The target is the DM13 domain-containing protein from Primorskyibacter sedentarius, possibly a single domain of it.

Target sequence: MIIAKGQFTGRGGHTMRGGYSVSEVAGLQTFSTTADFFFDGAPEPGFALSPDGVLSHSHALSSDFLRLLPNVSNSGVVTAPLPSGFDIREQKTVFLWCYFARFLLGDAPVVLVGN

Starting antibody Fv, numbered sequentially along each chain: VH: QVQLQESGPGLVAPSQSLSITCTVSGFSLTDYLVNWVRQPPGKGLEWLGMIEDAGDTNYNSALKSRLSISKDNSKSQVFLKMNSLHTDDTARYYCARFRLRGSDYWGQGTTVTVSS VL: DIVLTQSPASLSASVGETVTITCRASGNLRGFVAWYQQKQGKSPQLLVYYANNLEDGVPSRFSGSGSGTQYSLKINSLQPDDFGSYYCQHVGYSSTFGGGTKLEIK

Computed backbone of the complex, before any changes:
Amino acid sequence: MIIAKGQFTGRGGHTMRGGYSVSEVAGLQTFSTTADFFFDGAPEPGFALSPDGVLSHSHALSSDFLRLLPNVSNSGVVTAPLPSGFDIREQKTVFLWCYFARFLLGDAPVVLVGN
Amino acid sequence: QVQLQESGPGLVAPSQSLSITCTVSGFSLTDYLVNWVRQPPGKGLEWLGMIEDAGDTNYNSALKSRLSISKDNSKSQVFLKMNSLHTDDTARYYCARFRLRGSDYWGQGTTVTVSS
Amino acid sequence: DIVLTQSPASLSASVGETVTITCRASGNLRGFVAWYQQKQGKSPQLLVYYANNLEDGVPSRFSGSGSGTQYSLKINSLQPDDFGSYYCQHVGYSSTFGGGTKLEIK
Repeated sequence: MIIAKGQFTGRGGHTMRGGYSVSEVAGLQTFSTTADFFFDGAPEPGFALSPDGVLSHSHALSSDFLRLLPNVSNSGVVTAPLPSGFDIREQKTVFLWCYFARFLLGDAPVVLVGN
Repeated sequence: QVQLQESGPGLVAPSQSLSITCTVSGFSLTDYLVNWVRQPPGKGLEWLGMIEDAGDTNYNSALKSRLSISKDNSKSQVFLKMNSLHTDDTARYYCARFRLRGSDYWGQGTTVTVSS
Repeated sequence: DIVLTQSPASLSASVGETVTITCRASGNLRGFVAWYQQKQGKSPQLLVYYANNLEDGVPSRFSGSGSGTQYSLKINSLQPDDFGSYYCQHVGYSSTFGGGTKLEIK
């Protein structure tokens, strides 16, 4: 059952298209990008989740966030389980980040689906 | 068409402040970062700092006590201010559109001479 | 702070020659390197991003390479338009430039 979704917007002049969803089955949550997901590329990009609204590159540096997927493909479906006990409902932003360069590449809000 | 244009004072006395305006067109300051870079005569490029699409700033650590970068998104203008000028601050000052790939568009630069 | 050392600081070469300019870093850059060309009296122009990707419109005789702490810009079959200065840059939230390489016609 899909419990959250969002659409990506590129940041800092980067292009992103498509979105993501989080599904829950038996209390296990799984992140998945949509088939039309696209990102215009950077070395070592990774998805992360933040309980904060991500407003800037400096905010992303200072935030306590969950690293979800390092070194992801630039297009298509990318899937990762969330850690046991983690809850997407406590997050506000999904973002694509270059961990080494400390640079925000794109983000999406967490939009809760259903009750 | 992407363009950046710097406008500055030309000649400034030591110990005074420098103010330069970068006017941009062909892109939005809410979508891109802008760098400031200077080049002393006959020397290389020196990164001064940047302003993020969201408005936060980061500066060259050696100069940060003297620098301030700000912008007005509605006027498509970015501002550089440098205090306590020395003759070593004589340089051509550039603003450039910035993203993780680097600075893809540069202004023509404006020369600032710091002299008594 | 990362320090970039370019070499050589200057070189002279003839049209048709191949030259290589290097950029050595004080720490691992993981490919976050850009290269710029600056012709006399002009603004810099981006040539290469992410160490080895050509910016659109840059001739294929330019190429970037390297990893870790060592990066290079190679120019095959020099043309008259290629003379000028070349800079490497470490790109990220904080940034720095190499000292530059002046390429002169012989």

All structures and outcomes here were computed by a model, and none has been tested experimentally.

The first trial changed heavy Tyr32 to Leu, heavy Leu100 to Tyr and light Tyr50 to Gln, and scored far below the starting design. Heavy Tyr32 in CDR-H1 had rested on target Gly13, heavy Leu100 in CDR-H3 on target Cys98 and Phe103, and light Tyr50 in CDR-L2 on target Ala42 and Pro43. The model could not place the mutant reliably, so the cause stayed open.

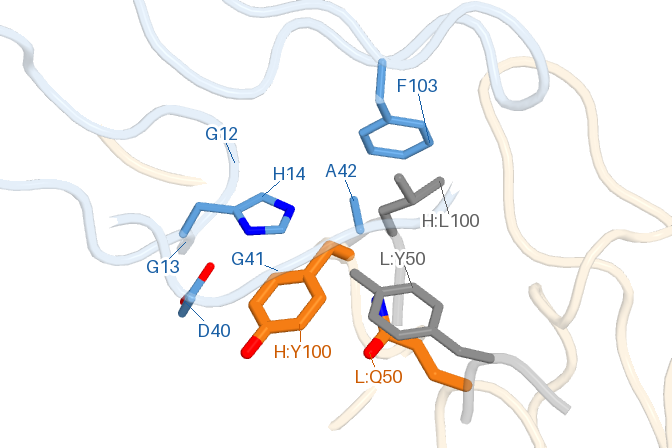
Heavy Leu100 to Tyr and light Tyr50 to Gln near target His14, Ala42 and Phe103, with old side chains gray, new ones orange and target residues blue. These views use one predicted model apiece and draw its polar contacts as dashes; the text follows the consensus of the predictions, so the two can differ.

Heavy Phe98 to Tyr, light Leu29 to Pro and light His90 to Asp were together expected to hurt. The new tyrosine in CDR-H3 only grazed target Phe103, which the phenylalanine had packed against. The two light positions had hardly touched the target, but light Tyr93 lost several contacts, suggesting an indirect effect on CDR-L3.

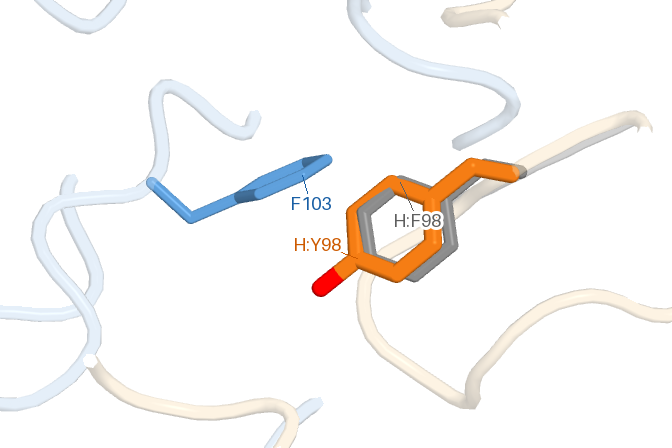
Heavy Phe98 to Tyr beside target Phe103.

With heavy Leu100 to Pro, heavy Arg101 to Asp and light His90 to Ile, the antibody was much less likely to bind, by the model. No dependable pose emerged. Heavy Arg101 had hydrogen-bonded to the backbone of target Asp40, where an acidic replacement could be repelled.

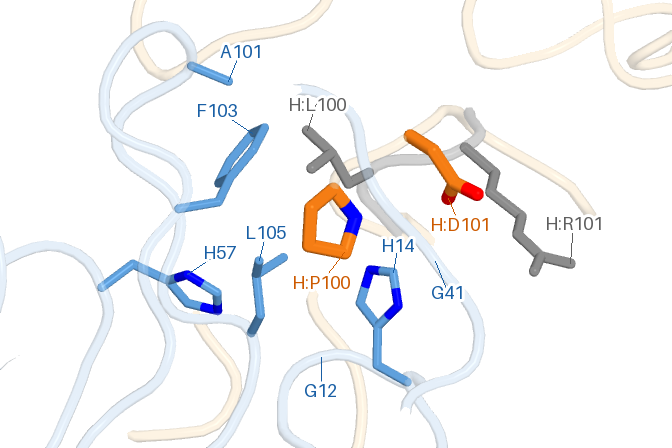
Heavy Leu100 to Pro and Arg101 to Asp near target His14, Gly41 and Phe103.

The next trial combined heavy Asp56 to Glu, light Phe32 to Ile and light Tyr93 to Val. It scored above the starting design and became the current lead. The longer glutamate in CDR-H2 traded hydrogen bonds with target Ser56 and Ser58 for one with target His59, and heavy Asp53 and Asn58 bonded to target His57 and Ser58, respectively. Light Ile32 in CDR-L1 kept target Pro43 and Ala101 but released Cys98 and Phe100, while light Val93 gave up most of the tyrosine's contacts. Smaller light side chains may have let the heavy chain settle differently, though no mutation was tested alone.

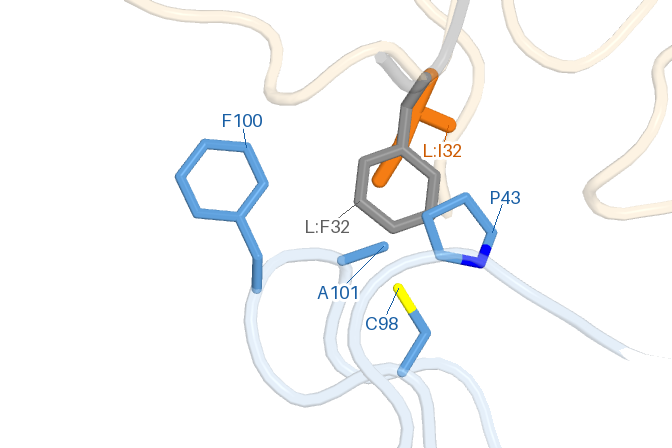
Light Phe32 to Ile among target Pro43, Cys98, Phe100 and Ala101.

Heavy Glu56 back to Asp, light Ile32 back to Phe and heavy Arg101 to Glu scored far below the current lead. The phenylalanine recovered its old contacts, but heavy Glu101 lost the bond to target Asp40. Since the other two mutations restored starting residues, the charge reversal was a plausible cause.

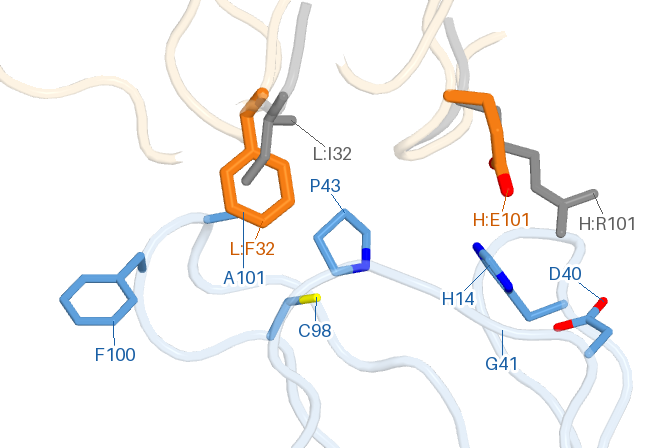
Light Ile32 to Phe and heavy Arg101 to Glu near target Asp40, Pro43 and Phe100.

Changing heavy Asp31 to Arg, heavy Glu56 to Gln and light Tyr50 to Leu was expected to hurt. The arginine in CDR-H1 added hydrogen bonds to the backbone of target Gly10, Gly12, Gly13 and His14. However, the glutamine lost target His59, and the leucine failed to hold target Ala42 and Pro43. New hydrogen bonds in one place did not ensure a gain overall.

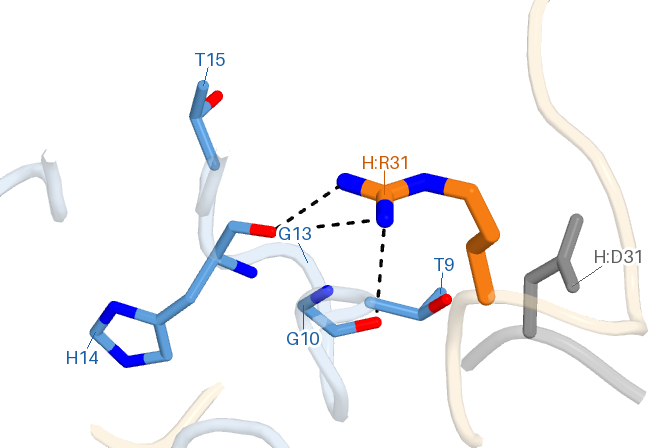
Heavy Asp31 to Arg beside target Gly10, Gly13 and His14.

Heavy Tyr32 to Phe, heavy Leu33 to Val and light Tyr50 to Phe made binding less likely, by the model. Light Phe50 kept the tyrosine's packing, but heavy Phe32 lost target Gly12. The shorter valine in CDR-H1 no longer lay firmly against target His57 and Phe103, suggesting that this position needed more reach.

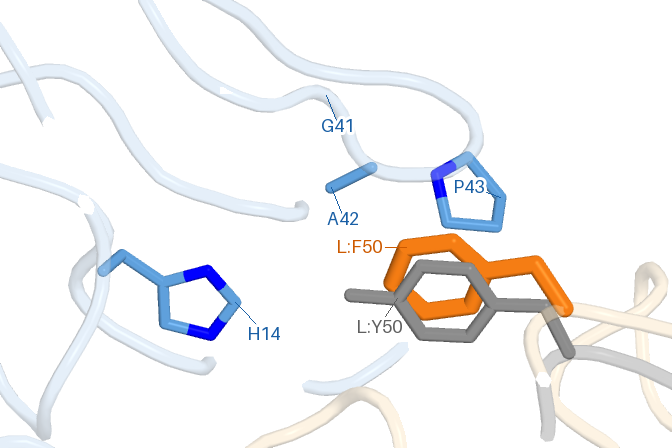
Light Tyr50 to Phe beside target Gly41, Ala42 and Pro43.

A trial of heavy Asp53 to Arg, Phe98 to Trp and Arg99 to Ser scored below the current lead. Heavy Asp53 in CDR-H2 had formed a salt bridge with target Arg11. Its replacement found target Asp107 but brought two positive charges together, which may have offset that gain. The tryptophan kept target Phe103, and the serine bonded to the backbone of target Gly12.

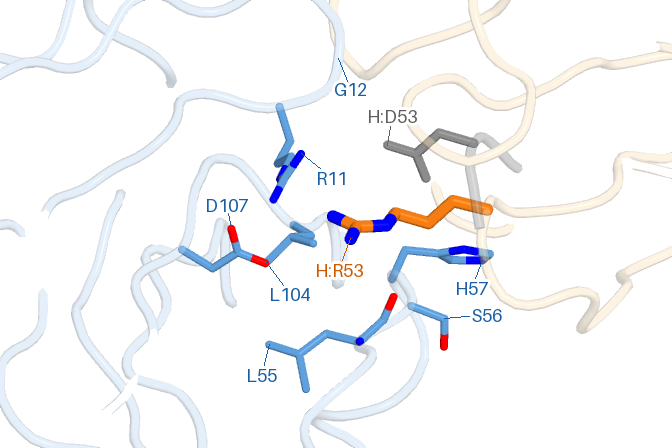
Heavy Asp53 to Arg near target Arg11, Leu55 and Asp107.

Heavy Tyr32 to Lys, heavy Ala54 to Tyr and light Arg30 to Val were expected to hurt badly. The tyrosine in CDR-H2 added contacts with target Arg11 and Leu55, but the lysine lost target Gly12 and Gly13, whose exposed backbone probably suited a flat ring better. Two salt bridges also disappeared, from light position 30 to target Glu44 and from heavy Asp53 to target Arg11.

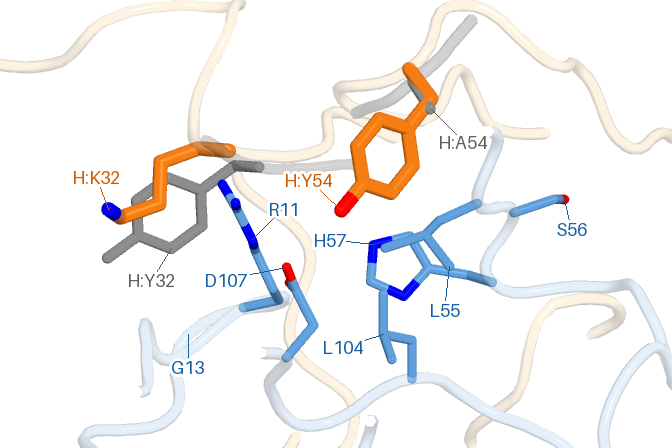
Heavy Ala54 to Tyr and Tyr32 to Lys near target Arg11, Gly13 and Leu55.

Shortening heavy Glu52 to Asp, Glu56 to Asp and Leu100 to Ala gave a design that scored far below the current lead. Both aspartates kept their charge but apparently lacked the length to hydrogen-bond with target His57, Ser58 and His59. The alanine retained target Phe103 and lost Cys98.

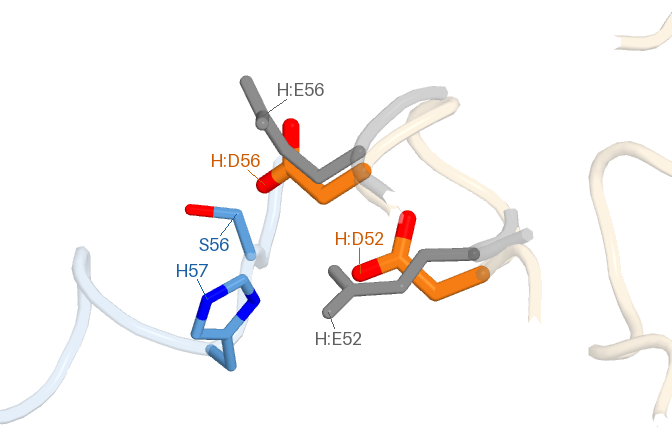
Heavy Glu52 to Asp and Glu56 to Asp near target Ser56 and His57, with the old binder laid onto the new pose.

After heavy Phe98 to Leu, Leu100 to Tyr and Arg101 to Gly, the model found binding far less likely. Heavy Leu98 still met target Phe103, but the tyrosine left target Cys98 and Phe103 for Gly13 and His14, perhaps being too bulky for the leucine's place. The glycine lost the bond to target Asp40.

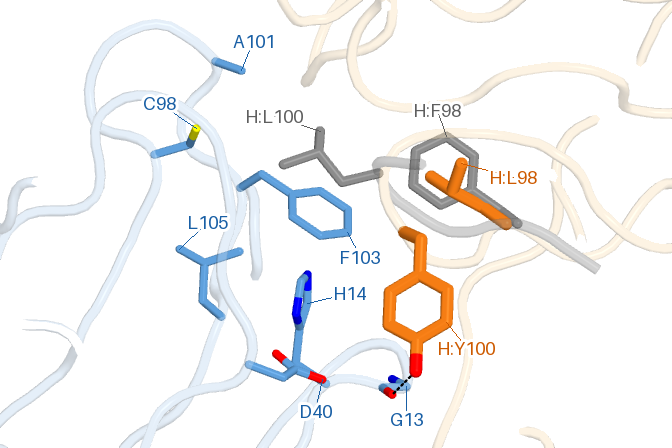
Heavy Leu100 to Tyr and Phe98 to Leu near target Gly13, His14 and Phe103.

Heavy Leu33 to Ile, heavy Ala54 to Phe and light Arg30 to Tyr were expected to help, and this design became the current lead. Where the alanine had touched only target Ser56, the phenylalanine spread across target Arg11, Val54, Leu55, Ser56, His57 and Leu104. The isoleucine kept target His57 and Phe103 and added Gly12, while light Tyr30 in CDR-L1 stayed against target Phe100. The salt bridges to target Arg11 and Glu44 were lost, so broader packing may have outweighed them. The earlier setback with tyrosine at heavy position 54 could have come from its hydroxyl or its companion mutations.

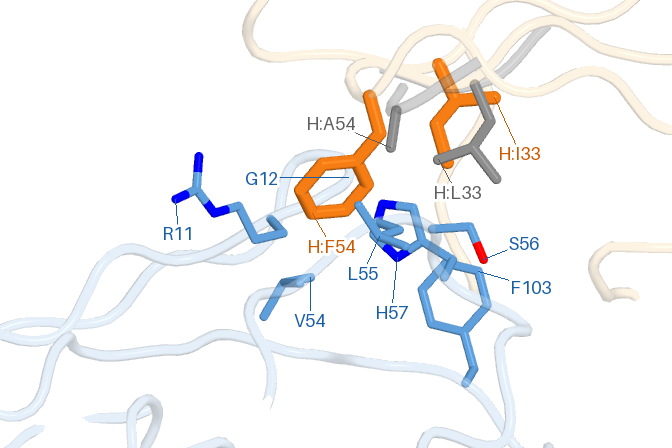
Heavy Ala54 to Phe and Leu33 to Ile among target Arg11, Val54, Leu55, His57 and Phe103.

The combination of heavy Asp53 to Glu, Leu100 to Pro and Arg101 to Lys scored far below the current lead. The glutamate preserved the aspartate's hydrogen bonds, and the lysine formed a salt bridge with target Asp40. The proline, however, lost target Cys98 and Ala101 and lay toward Gly12 and His14, possibly reshaping CDR-H3.

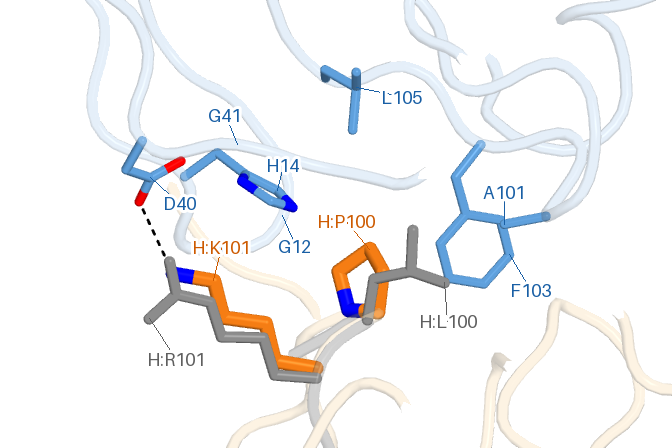
Heavy Leu100 to Pro and Arg101 to Lys near target His14, Asp40 and Phe103.

Heavy Leu100 to Ile, light Tyr50 to His and light Val93 to Tyr were expected to hurt greatly. The original residues had covered target Cys98, Ala101 and Phe103, along with Ala42, Pro43 and Ser58. The mutant's placement was too uncertain to show which change mattered.

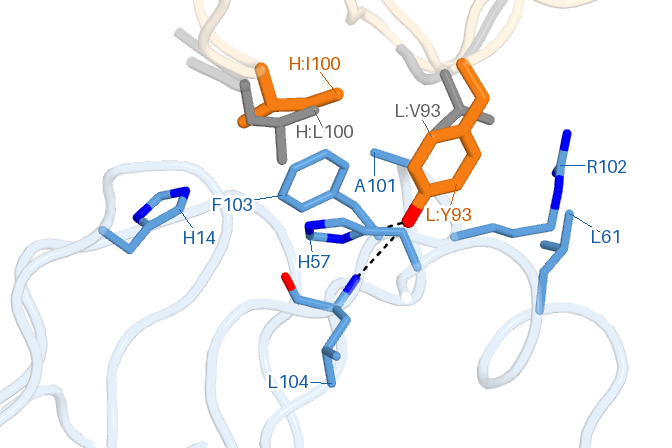
Heavy Leu100 to Ile and light Val93 to Tyr near target His57, Ala101 and Phe103.

Heavy Tyr32 to Phe, heavy Asp53 to Asn and light Tyr50 to His left the antibody much less likely to bind, by the model. Heavy Asp53 had bonded to target Gly12 and His57, and asparagine removed its charge. Again there was no trustworthy pose to explain the result.

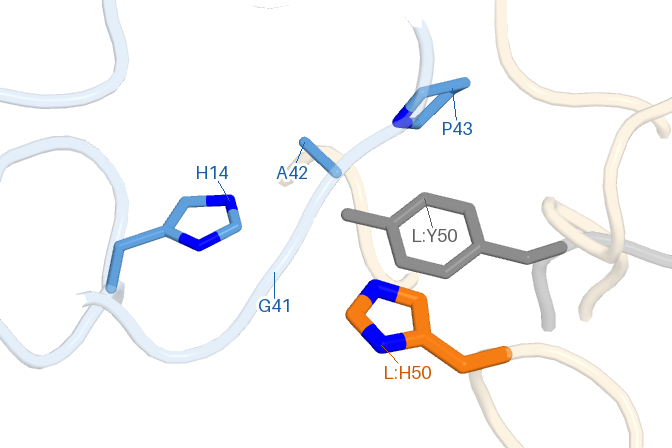
Light Tyr50 to His beside target Ala42 and Pro43.

Next came heavy Glu56 to Asp, heavy Leu100 to Ile and light Ile32 to Tyr, which scored far below the current lead. The aspartate and tyrosine made hydrogen bonds to target Ser56 and Pro43, respectively. Yet heavy Ile100 kept only target Phe103, and heavy Arg101 lost target Asp40. Isoleucine branches closer to the backbone than leucine, so shape may have mattered even at equal size.

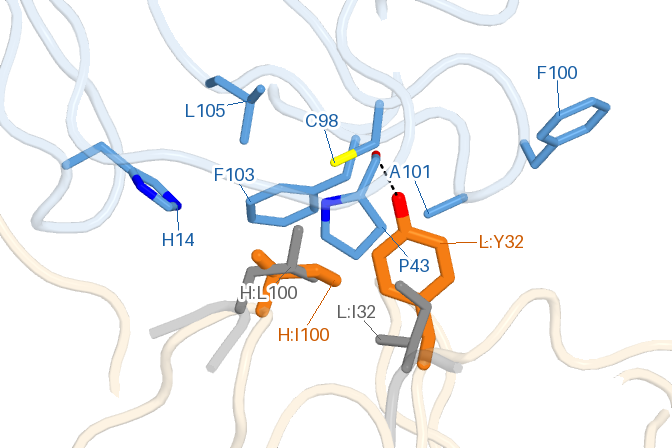
Light Ile32 to Tyr and heavy Leu100 to Ile near target Pro43, Cys98 and Phe103.

Heavy Asp31 to Ser, heavy Leu100 to Gly and light Tyr30 to Phe were expected to hurt severely. The complex could not be modelled with confidence. Glycine removed the side chain that had met target Cys98, Ala101 and Phe103, making it the likeliest cause, though not an isolated one.

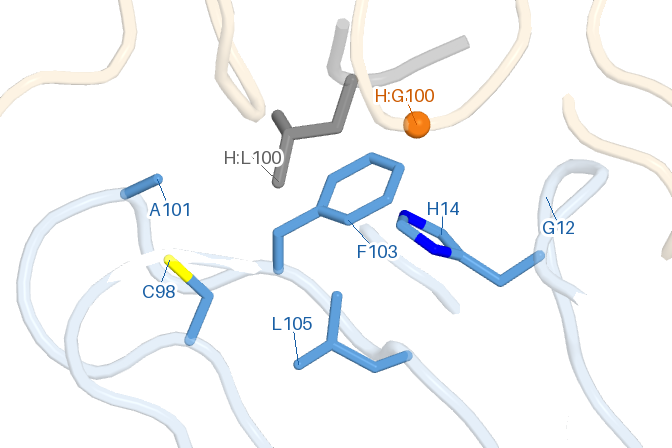
Heavy Leu100 to Gly near target Cys98, Ala101 and Phe103.

With heavy Ile33 to Asn, heavy Phe54 to Leu and light Ile32 to Thr, the design scored below the current lead. The asparagine only brushed target Gly12 and Phe103, the leucine kept just target Arg11, and the threonine just target Pro43. Smaller or more polar side chains apparently covered these surfaces less well.

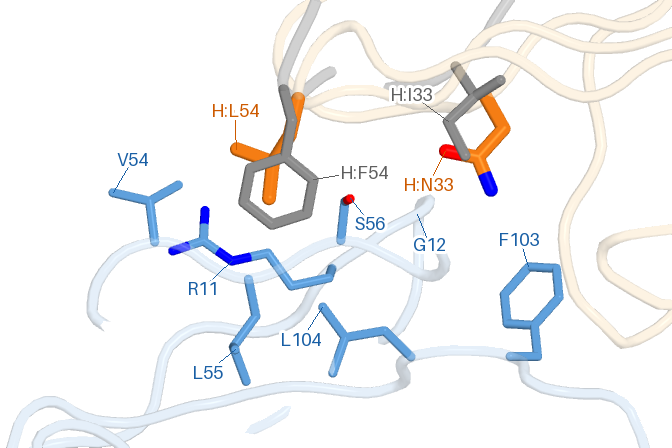
Heavy Phe54 to Leu and Ile33 to Asn near target Arg11, Leu55 and Phe103.

The best design overall, with a confidently predicted interface, carried heavy Leu33 to Ile, Ala54 to Phe and Asp56 to Glu, plus light Arg30 to Tyr, Phe32 to Ile and Tyr93 to Val.

Final sequence: VH: QVQLQESGPGLVAPSQSLSITCTVSGFSLTDYIVNWVRQPPGKGLEWLGMIEDFGETNYNSALKSRLSISKDNSKSQVFLKMNSLHTDDTARYYCARFRLRGSDYWGQGTTVTVSS VL: DIVLTQSPASLSASVGETVTITCRASGNLYGIVAWYQQKQGKSPQLLVYYANNLEDGVPSRFSGSGSGTQYSLKINSLQPDDFGSYYCQHVGVSSTFGGGTKLEIK

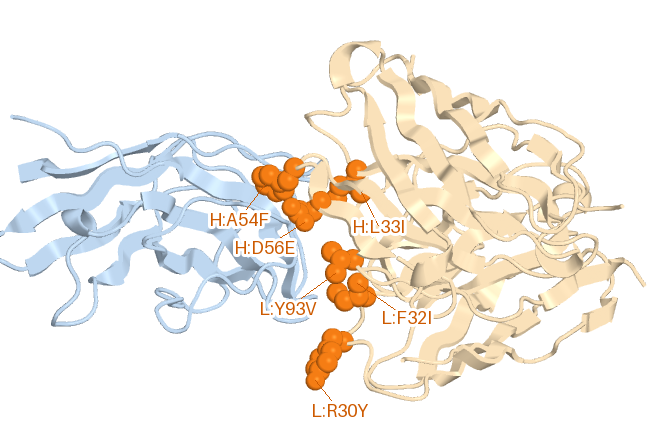
The whole final complex, with the target pale blue, the binder pale orange and side chains that differ from the start as orange spheres.

Although mutations were always tested in groups, the predictions favored a hydrophobic core around target Phe103, made of heavy Ile33, Phe98 and Leu100. They also favored a broad nonpolar ring at heavy position 54, between target Arg11 and Leu55, and tyrosines at heavy 32 and light 50 against target Gly13 and Pro43. Light Tyr30, Ile32 and Val93 completed the packing around target Phe100, Ala101 and Phe103. The preferred polar residues were heavy Glu52, Asp53 and Glu56 near target Ser56 and His57, and heavy Arg101 at target Asp40.

The predictions argued most strongly against replacing heavy Leu100 or Arg101, since every trial that did so scored far lower. They also disfavored shortening the CDR-H2 glutamates, placing a positive charge at heavy position 53, and putting small or polar side chains at heavy 33 or light 32.